# A helical minibinder for a Cladophialophora ABM domain-containing protein

The starting design is a minibinder of 90 residues that lays helices 1 and 3 against its target, an ABM domain-containing protein from Cladophialophora.

Starting design: MKRRRRRDEEEEERDALLVRQKMINAIDTIEYPLIAGDDGDPDSREKVREAIEEAKEEIEEEFRKRPASKRFQPLFERIISRLEEELRRR

Target: MKEPFYIMAIRPPVIEAIQPFTEYVQANEPGCLHYQMFQPADAEPGNGAIIFIEQWKDMEALEQHRAGEQYRALMARAKNEGLLTGPPDVKVLQPVGGFGPR

The predicted pose of the binder on its target:
Amino acid sequence: MKEPFYIMAIRPPVIEAIQPFTEYVQANEPGCLHYQMFQPADAEPGNGAIIFIEQWKDMEALEQHRAGEQYRALMARAKNEGLLTGPPDVKVLQPVGGFGPR
Amino acid sequence: MKRRRRRDEEEEERDALLVRQKMINAIDTIEYPLIAGDDGDPDSREKVREAIEEAKEEIEEEFRKRPASKRFQPLFERIISRLEEELRRR
Repeated sequence: MKEPFYIMAIRPPVIEAIQPFTEYVQANEPGCLHYQMFQPADAEPGNGAIIFIEQWKDMEALEQHRAGEQYRALMARAKNEGLLTGPPDVKVLQPVGGFGPR
Repeated sequence: MKRRRRRDEEEEERDALLVRQKMINAIDTIEYPLIAGDDGDPDSREKVREAIEEAKEEIEEEFRKRPASKRFQPLFERIISRLEEELRRR
């Protein structure tokens, strides 16, 4: 039994390193239904946390993404450059109301 | 009684979301030190072994407490097997 679900991840400001990766995900991972990055509008340049809103077809799709070479290479690069301080801060989101884009 | 049946399904869906959260956290805790190998911590291999055992204990307990989440058990076991193999190769 499979259910799409949302996660939110809060990550350090690595936008330049992540943008080519998001293009890879869009082109190659059909189990990713939505993958979008936000930053608070009042964030200081270079210091604002990046908020990822992601929707995955199921846990299998998320696992395939996280086990993939491209994800692991991006994480290895970010870790080796000192941009990460630990495992990602990820929240599985429970829908509580509202509506999506028209 | 249809409303009570629907409420039970919503609780099961919430339980499945919660177990997803716990699986993601546990797996990320194991994977982070495996990515790029040694992160300058001389006992990182030991930390990975401990994280794997803690994940098994925690997540299998959640499967017992939350029957709706047991559908994730085969995936969890495959993930753990992959991570154990990766640790062994190091």

Along binder helix 1, L17, Q21 and I24 follow the target strand containing V90 and V92, while Y32 rests on the target loop around G86. Binder helix 3 covers the target's helical surface at M59, E60 and E63. Residues below belong to the binder unless marked as the target's.

All structures, and all judgments of stronger, weaker or unchanged binding, are computed rather than measured. Each trial alters the incumbent, the best design so far.

## The target's helical face

Trial 1 makes E13R+I27D+A36M+L75V, and the predicted effect is positive. R13 removes a negative charge from beside target E3, and D27 forms a salt bridge with target R66 where isoleucine had no lasting contact. M36 reaches target K79 and L84, whereas alanine only grazed the surface. V75 keeps leucine's contacts with target M59, E60 and E63. Better charge matching and fuller packing may both contribute, and all four substitutions pass into the new incumbent.

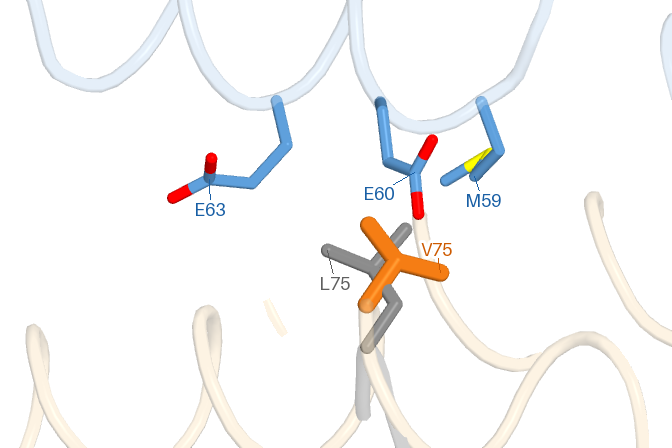
L75V beside target M59, E60 and E63, with the old side chain in gray, the new in orange and target residues in blue. In every panel, a dashed line is a polar contact in that particular model; the text counts only contacts that most of the models share.

Trial 2, R14K+V75T+R78T+I79Y, scores far below the incumbent. K14 and T78 give up marginal contacts. Y79 meets target E63 as isoleucine did, but T75 loses touch with that residue and R82 loses its salt bridge to it. The larger ring or the more polar threonine may disturb the seating of helix 3.

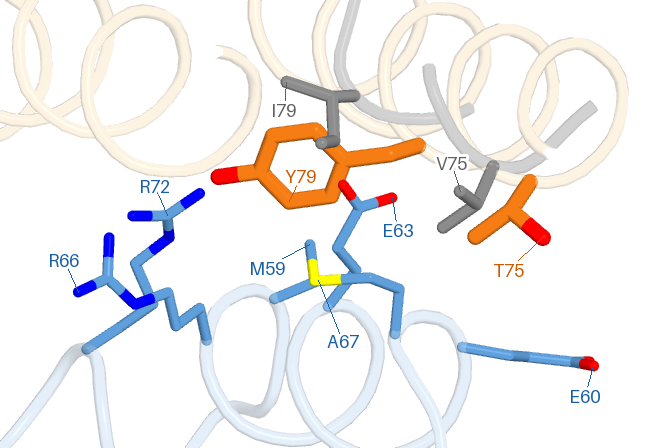
V75T and I79Y with target M59, E60, E63 and R66.

## The target's loop and neighboring strand

In trial 3, A16F+L17Y+Y32F has a strongly negative predicted effect. In the incumbent, A16 makes no regular contact, L17 lies against target V92 and Q94, and Y32 hydrogen-bonds to the backbone of target G86. The variant cannot be placed reliably on the target, so there are no new contacts to explain the loss.

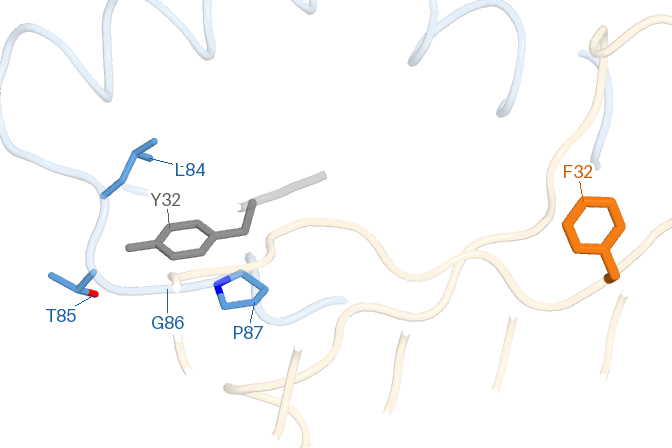
Y32F laid onto the earlier design's pose, beside target L84, T85, G86 and P87.

Trial 4 introduces Q21R+Y32D+M36R and scores far below the incumbent. Each original residue makes hydrogen bonds involving backbone: Q21 with target V90 and V92, Y32 with target G86, and M36 with target K79. The replacements still touch the target but keep none of these bonds, and L17 leaves the strand. Charged groups are costly to strip of water, so they may suit these largely nonpolar surfaces poorly.

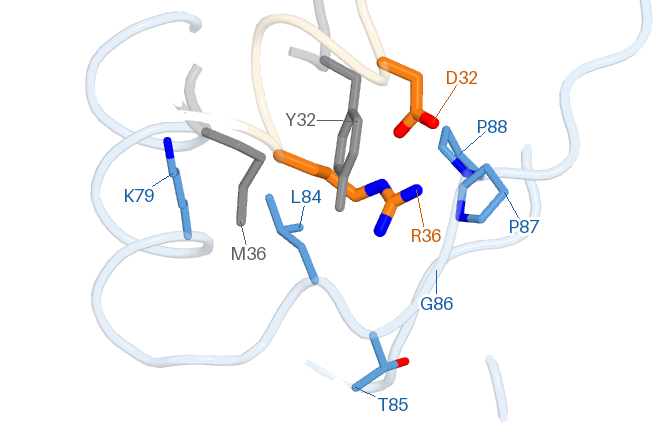
Y32D and M36R with target K79 and the target loop from L84 to P88.

For trial 5, Y32F+M36E+R78P+R82V, the predicted effect is large and negative. No dependable complex emerges, which leaves the cause uncertain. Proline could disrupt helix 3, valine cannot reproduce the R82 salt bridge to target E63, and glutamate puts a charge where M36 lay against target L84.

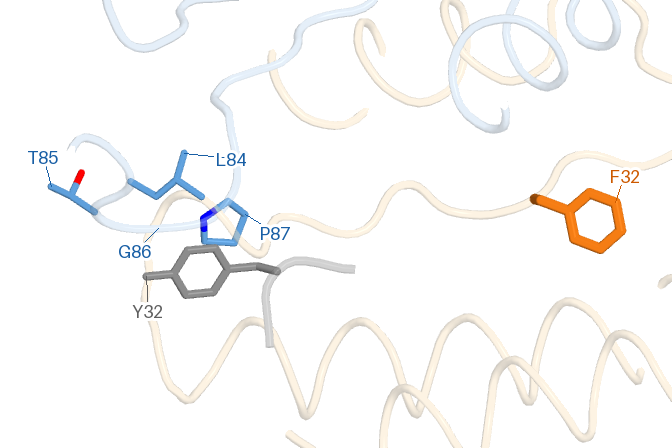
Y32F superimposed on the earlier design's pose, near target L84 through P87.

Trial 6 combines R14Q+R20F+N25L+Y32V and lands far below the incumbent. F20 adds contacts with target L62 and V92 but forfeits arginine's bonds to target E3. V32 merely brushes the loop that tyrosine covered, while positions 14 and 25 had little contact to lose. An oversized residue at 20 and an undersized one at 32 are both plausible causes.

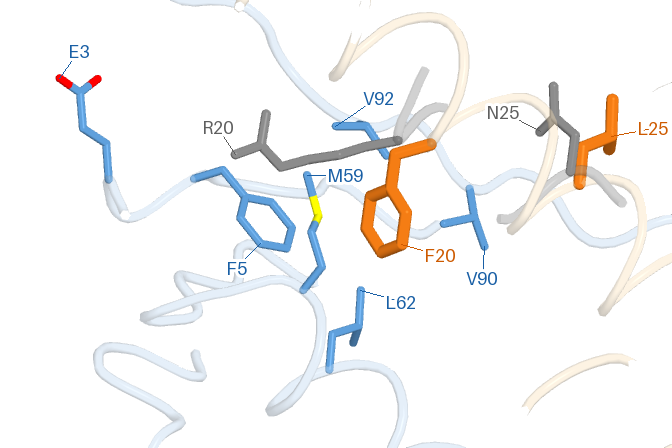
R20F and N25L among target E3, F5, M59, L62, V90 and V92.

Trial 7, L17V+D27W+T29V+Y32F, scores about level with the incumbent and is not carried forward. V17 retains target V92 but not Q94, and V29 sits clear of the target. W27 exchanges a salt bridge for packing against target L62, E63 and R66. F32 covers the loop without a hydrogen bond, suggesting that the ring matters more than its hydroxyl. The losses in trials 3 and 5 therefore probably involve the other substitutions made there.

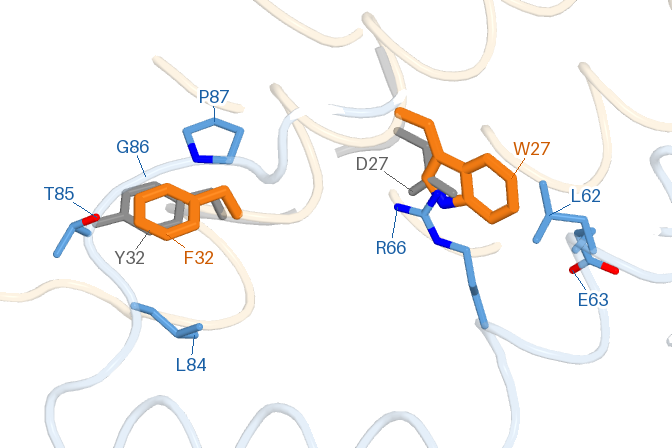
Y32F and D27W with target L62, E63, R66 and L84 through P87.

## The hydrophobic patch and its charged rim

With A16R+L17M+I24V+R71K, trial 8 has a roughly neutral predicted effect, and the incumbent stays. R16 gains a salt bridge to target E3 as K71 loses one. M17 shifts to target F5, and the shorter V24 keeps target V90 but no longer reaches target M59 or L62. Gains and losses may cancel.

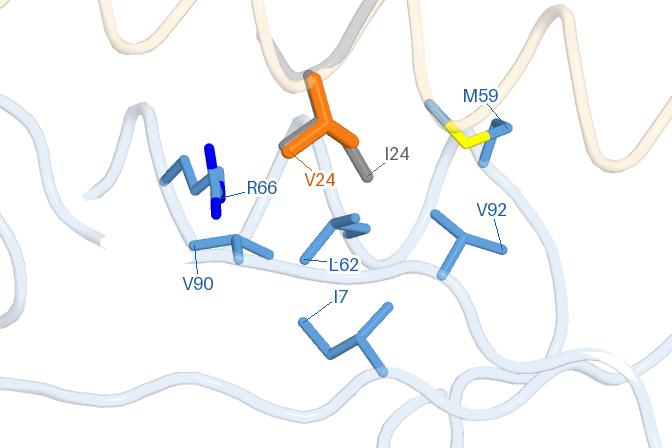
I24V among target I7, M59, L62, R66, V90 and V92.

Trial 9 makes R20M+Q21L+E31L, leaving predicted binding about the same and the incumbent in place. M20 still lies against target F5 and M59, and L21 against target K91 and V92, although their polar bonds are gone. L31 gives up the salt bridge to target R72. Nonpolar packing can apparently compensate here, perhaps because polar bonds must first repay the cost of shedding water.

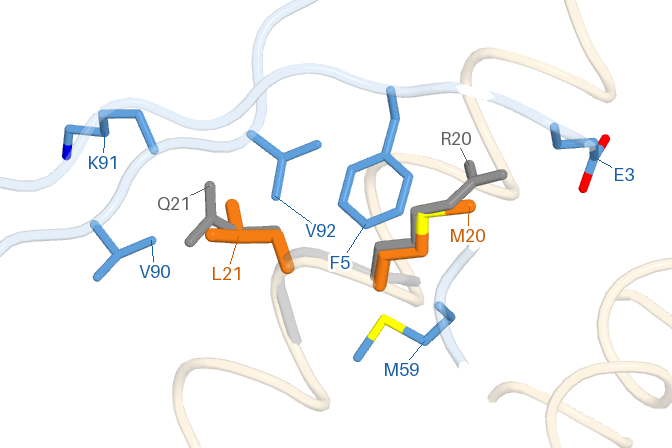
R20M and Q21L beside target E3, F5, M59 and V90 through V92.

The predicted effect of trial 10, Q21R+V75W+E86D, is strongly negative. D86 preserves the salt bridge to target R72, but R21 again lacks glutamine's hydrogen bonds to the strand. W75 and its neighbor I79 both lose target E63. Since leucine was tolerated at 21, missing hydrogen bonds alone seem an insufficient explanation; arginine's charge or tryptophan's bulk may be the problem.

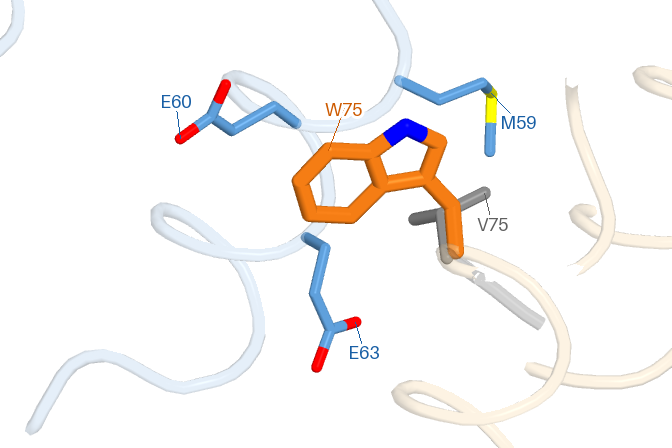
V75W next to target M59, E60 and E63.

Trial 11 brings R20Y+D28E+R78Y and falls far below the incumbent. Y20 leaves target E3, spreads toward target L62 and V92, and hydrogen-bonds to target E63. E28 loses the salt bridge to target R66 despite keeping its charge, and Y78 meets target A67. As in trial 6, an aromatic residue at 20 touches more of the target in a poorer design. It may crowd its neighbors, since M23 loses target M59.

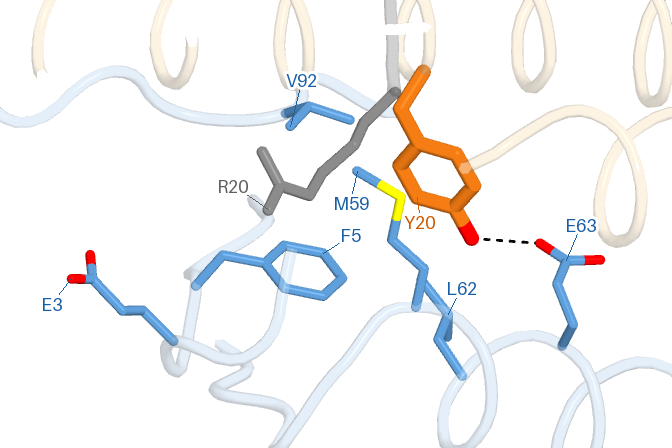
R20Y with target E3, F5, M59, L62, E63 and V92.

In trial 12, D28A+E31F+F72L+I79Y has a large negative predicted effect. A28 and F31 surrender salt bridges to target R66 and R72 respectively, although F31 gains packing nearby. L72 moves from target M59 to target M1. As in trial 2, which also contained I79Y, R82 loses its bridge to target E63 and the acidic D27 comes near that same glutamate. This repetition suggests, without proving, that Y79 shifts the interface.

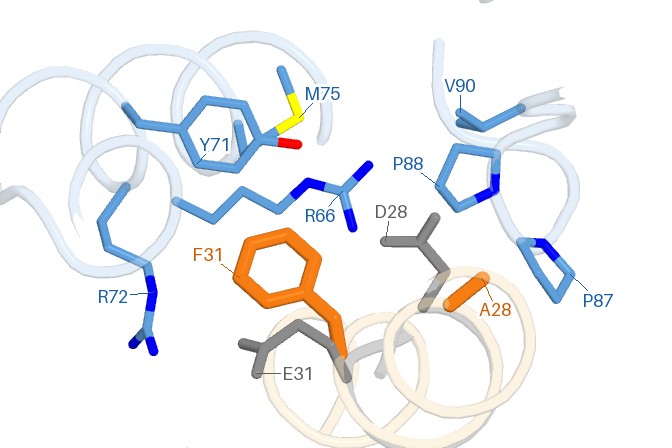
D28A and E31F near target R66, Y71, R72, M75 and P88.

Trial 13, R14K+R20P+E57A+R71Y, scores far below the incumbent. The variant's position on the target is too uncertain for contacts to be read. Both R20 and R71 had paired with target E3, whereas R14 and E57 had little or no contact. Proline lacks the backbone hydrogen needed within a helix, so distortion of helix 1 is a reasonable suspicion.

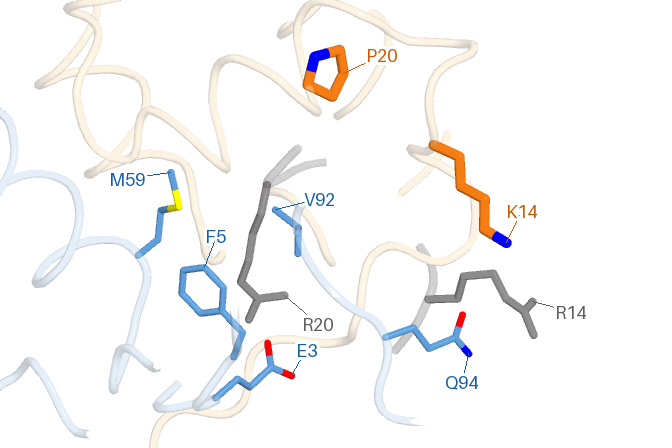
R20P and R14K laid onto the earlier design's pose, with target E3, F5, M59, V92 and Q94.

Trial 14 applies L17V+R20K+D28I with essentially no predicted change, and the incumbent is kept. V17 holds on to target V92, and K20 keeps target F5 and M59 without bonding to target E3. I28 lies against target P88 and V90. Its lost salt bridge to target R66 is taken up by E31, which may explain the tolerance.

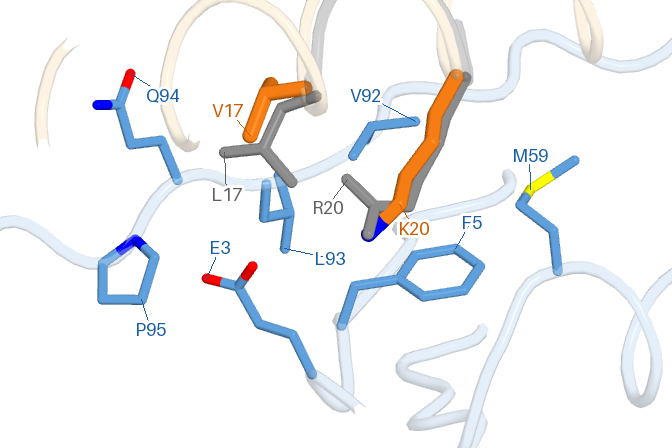
R20K and L17V beside target E3, F5, M59, V92 and Q94.

For L17E+I24F+N25Q+V75L in trial 15, the predicted effect is sharply negative. E17 abandons leucine's contacts with target V92 and Q94. F24 reaches further, to target F5 and I7, while Q21 loses its hydrogen bond to target V90. Positions 25 and 75 change little in their contacts. A charge at 17 may be unwelcome, or the ring at 24 may wedge helix 1 out of register.

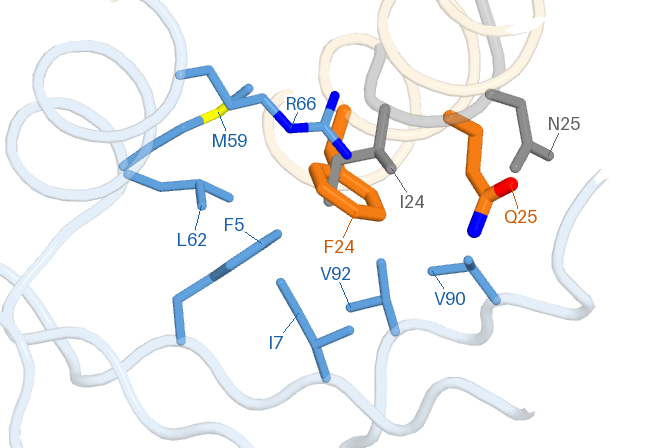
I24F and N25Q among target F5, I7, L62, V90 and V92.

Trial 16 makes A16H+Q21I+D28W+R82Q and scores far below the incumbent. It removes the side chains that hydrogen-bond to the target strand and form salt bridges from positions 28 and 82 to target R66 and E63. Losing these together may be too much, but without a trustworthy model of the complex the cause remains open.

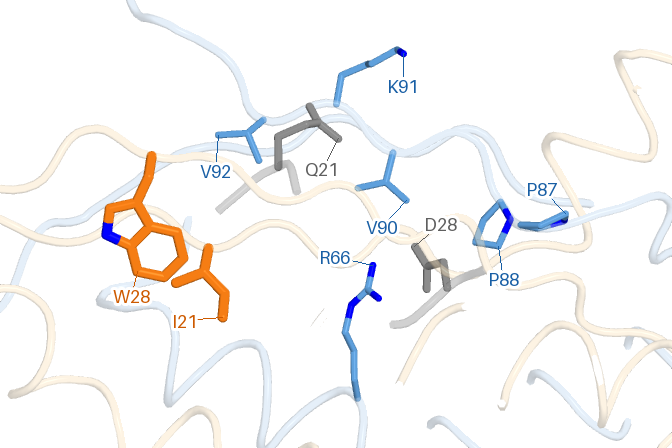
D28W and Q21I placed on the earlier design's pose, near target R66, P88, V90 and V92.

Trial 17, R20I+I35L+R71H, scores above the incumbent and replaces it. I20 keeps target F5 and M59 and adds target V92, while L35 keeps target M75 and K79 and adds target L84. H71 hydrogen-bonds to the backbone of target M1. Both replaced arginines had paired with target E3, a role that R13 now takes. Aliphatic packing with charge pairing moved to the edge plausibly explains the gain, though no substitution is tested alone.

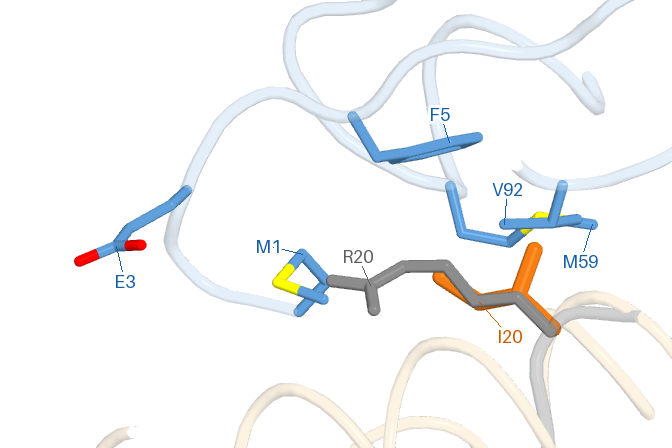
R20I with target M1, E3, F5, M59 and V92.

## The whole interface

The best design comes from trial 17 and carries E13R+R20I+I27D+I35L+A36M+R71H+L75V. Its predicted binding is far above that of the start, and its interface is modelled with confidence.

Final design: MKRRRRRDEEEERRDALLVIQKMINADDTIEYPLLMGDDGDPDSREKVREAIEEAKEEIEEEFRKRPASKHFQPVFERIISRLEEELRRR

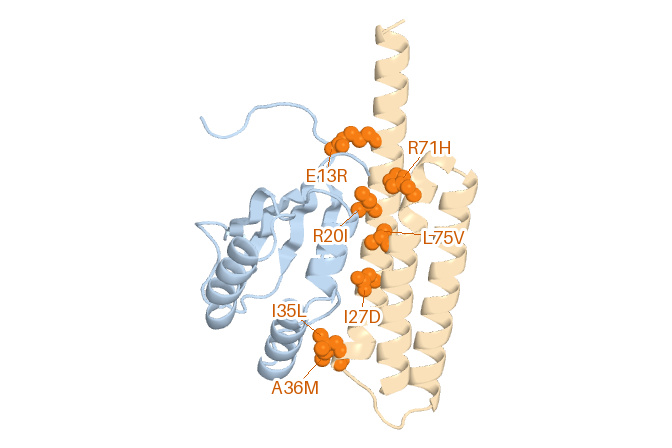
The final complex, with the target in pale blue, the binder in pale orange and side chains that differ from the start as orange spheres.

The predictions favor an aliphatic stripe on helix 1, with L17, I20, M23 and I24 covering target F5, M59, L62, V90 and V92. Beside it, Q21 hydrogen-bonds to the target strand, although leucine can be tolerated. Further along, they favor an aromatic ring at 32 over target G86 and P87, with L35 and M36 against target K79 and L84.

Around these patches, the favored charges complement the target: R13 faces target E3, D27 and D28 face target R66, E31 and E86 face target R72, and R78 faces target E63. Helix 3 sits well in the models with F72 on target M59 and compact nonpolar residues at 75 and 79.

The predictions argue against proline within the contacting helices, aromatic rings at 20, 24, 75 or 79, glutamate at 17, arginine at 21, and small side chains at 32. Each was tried alongside other substitutions, so these cautions remain inferences.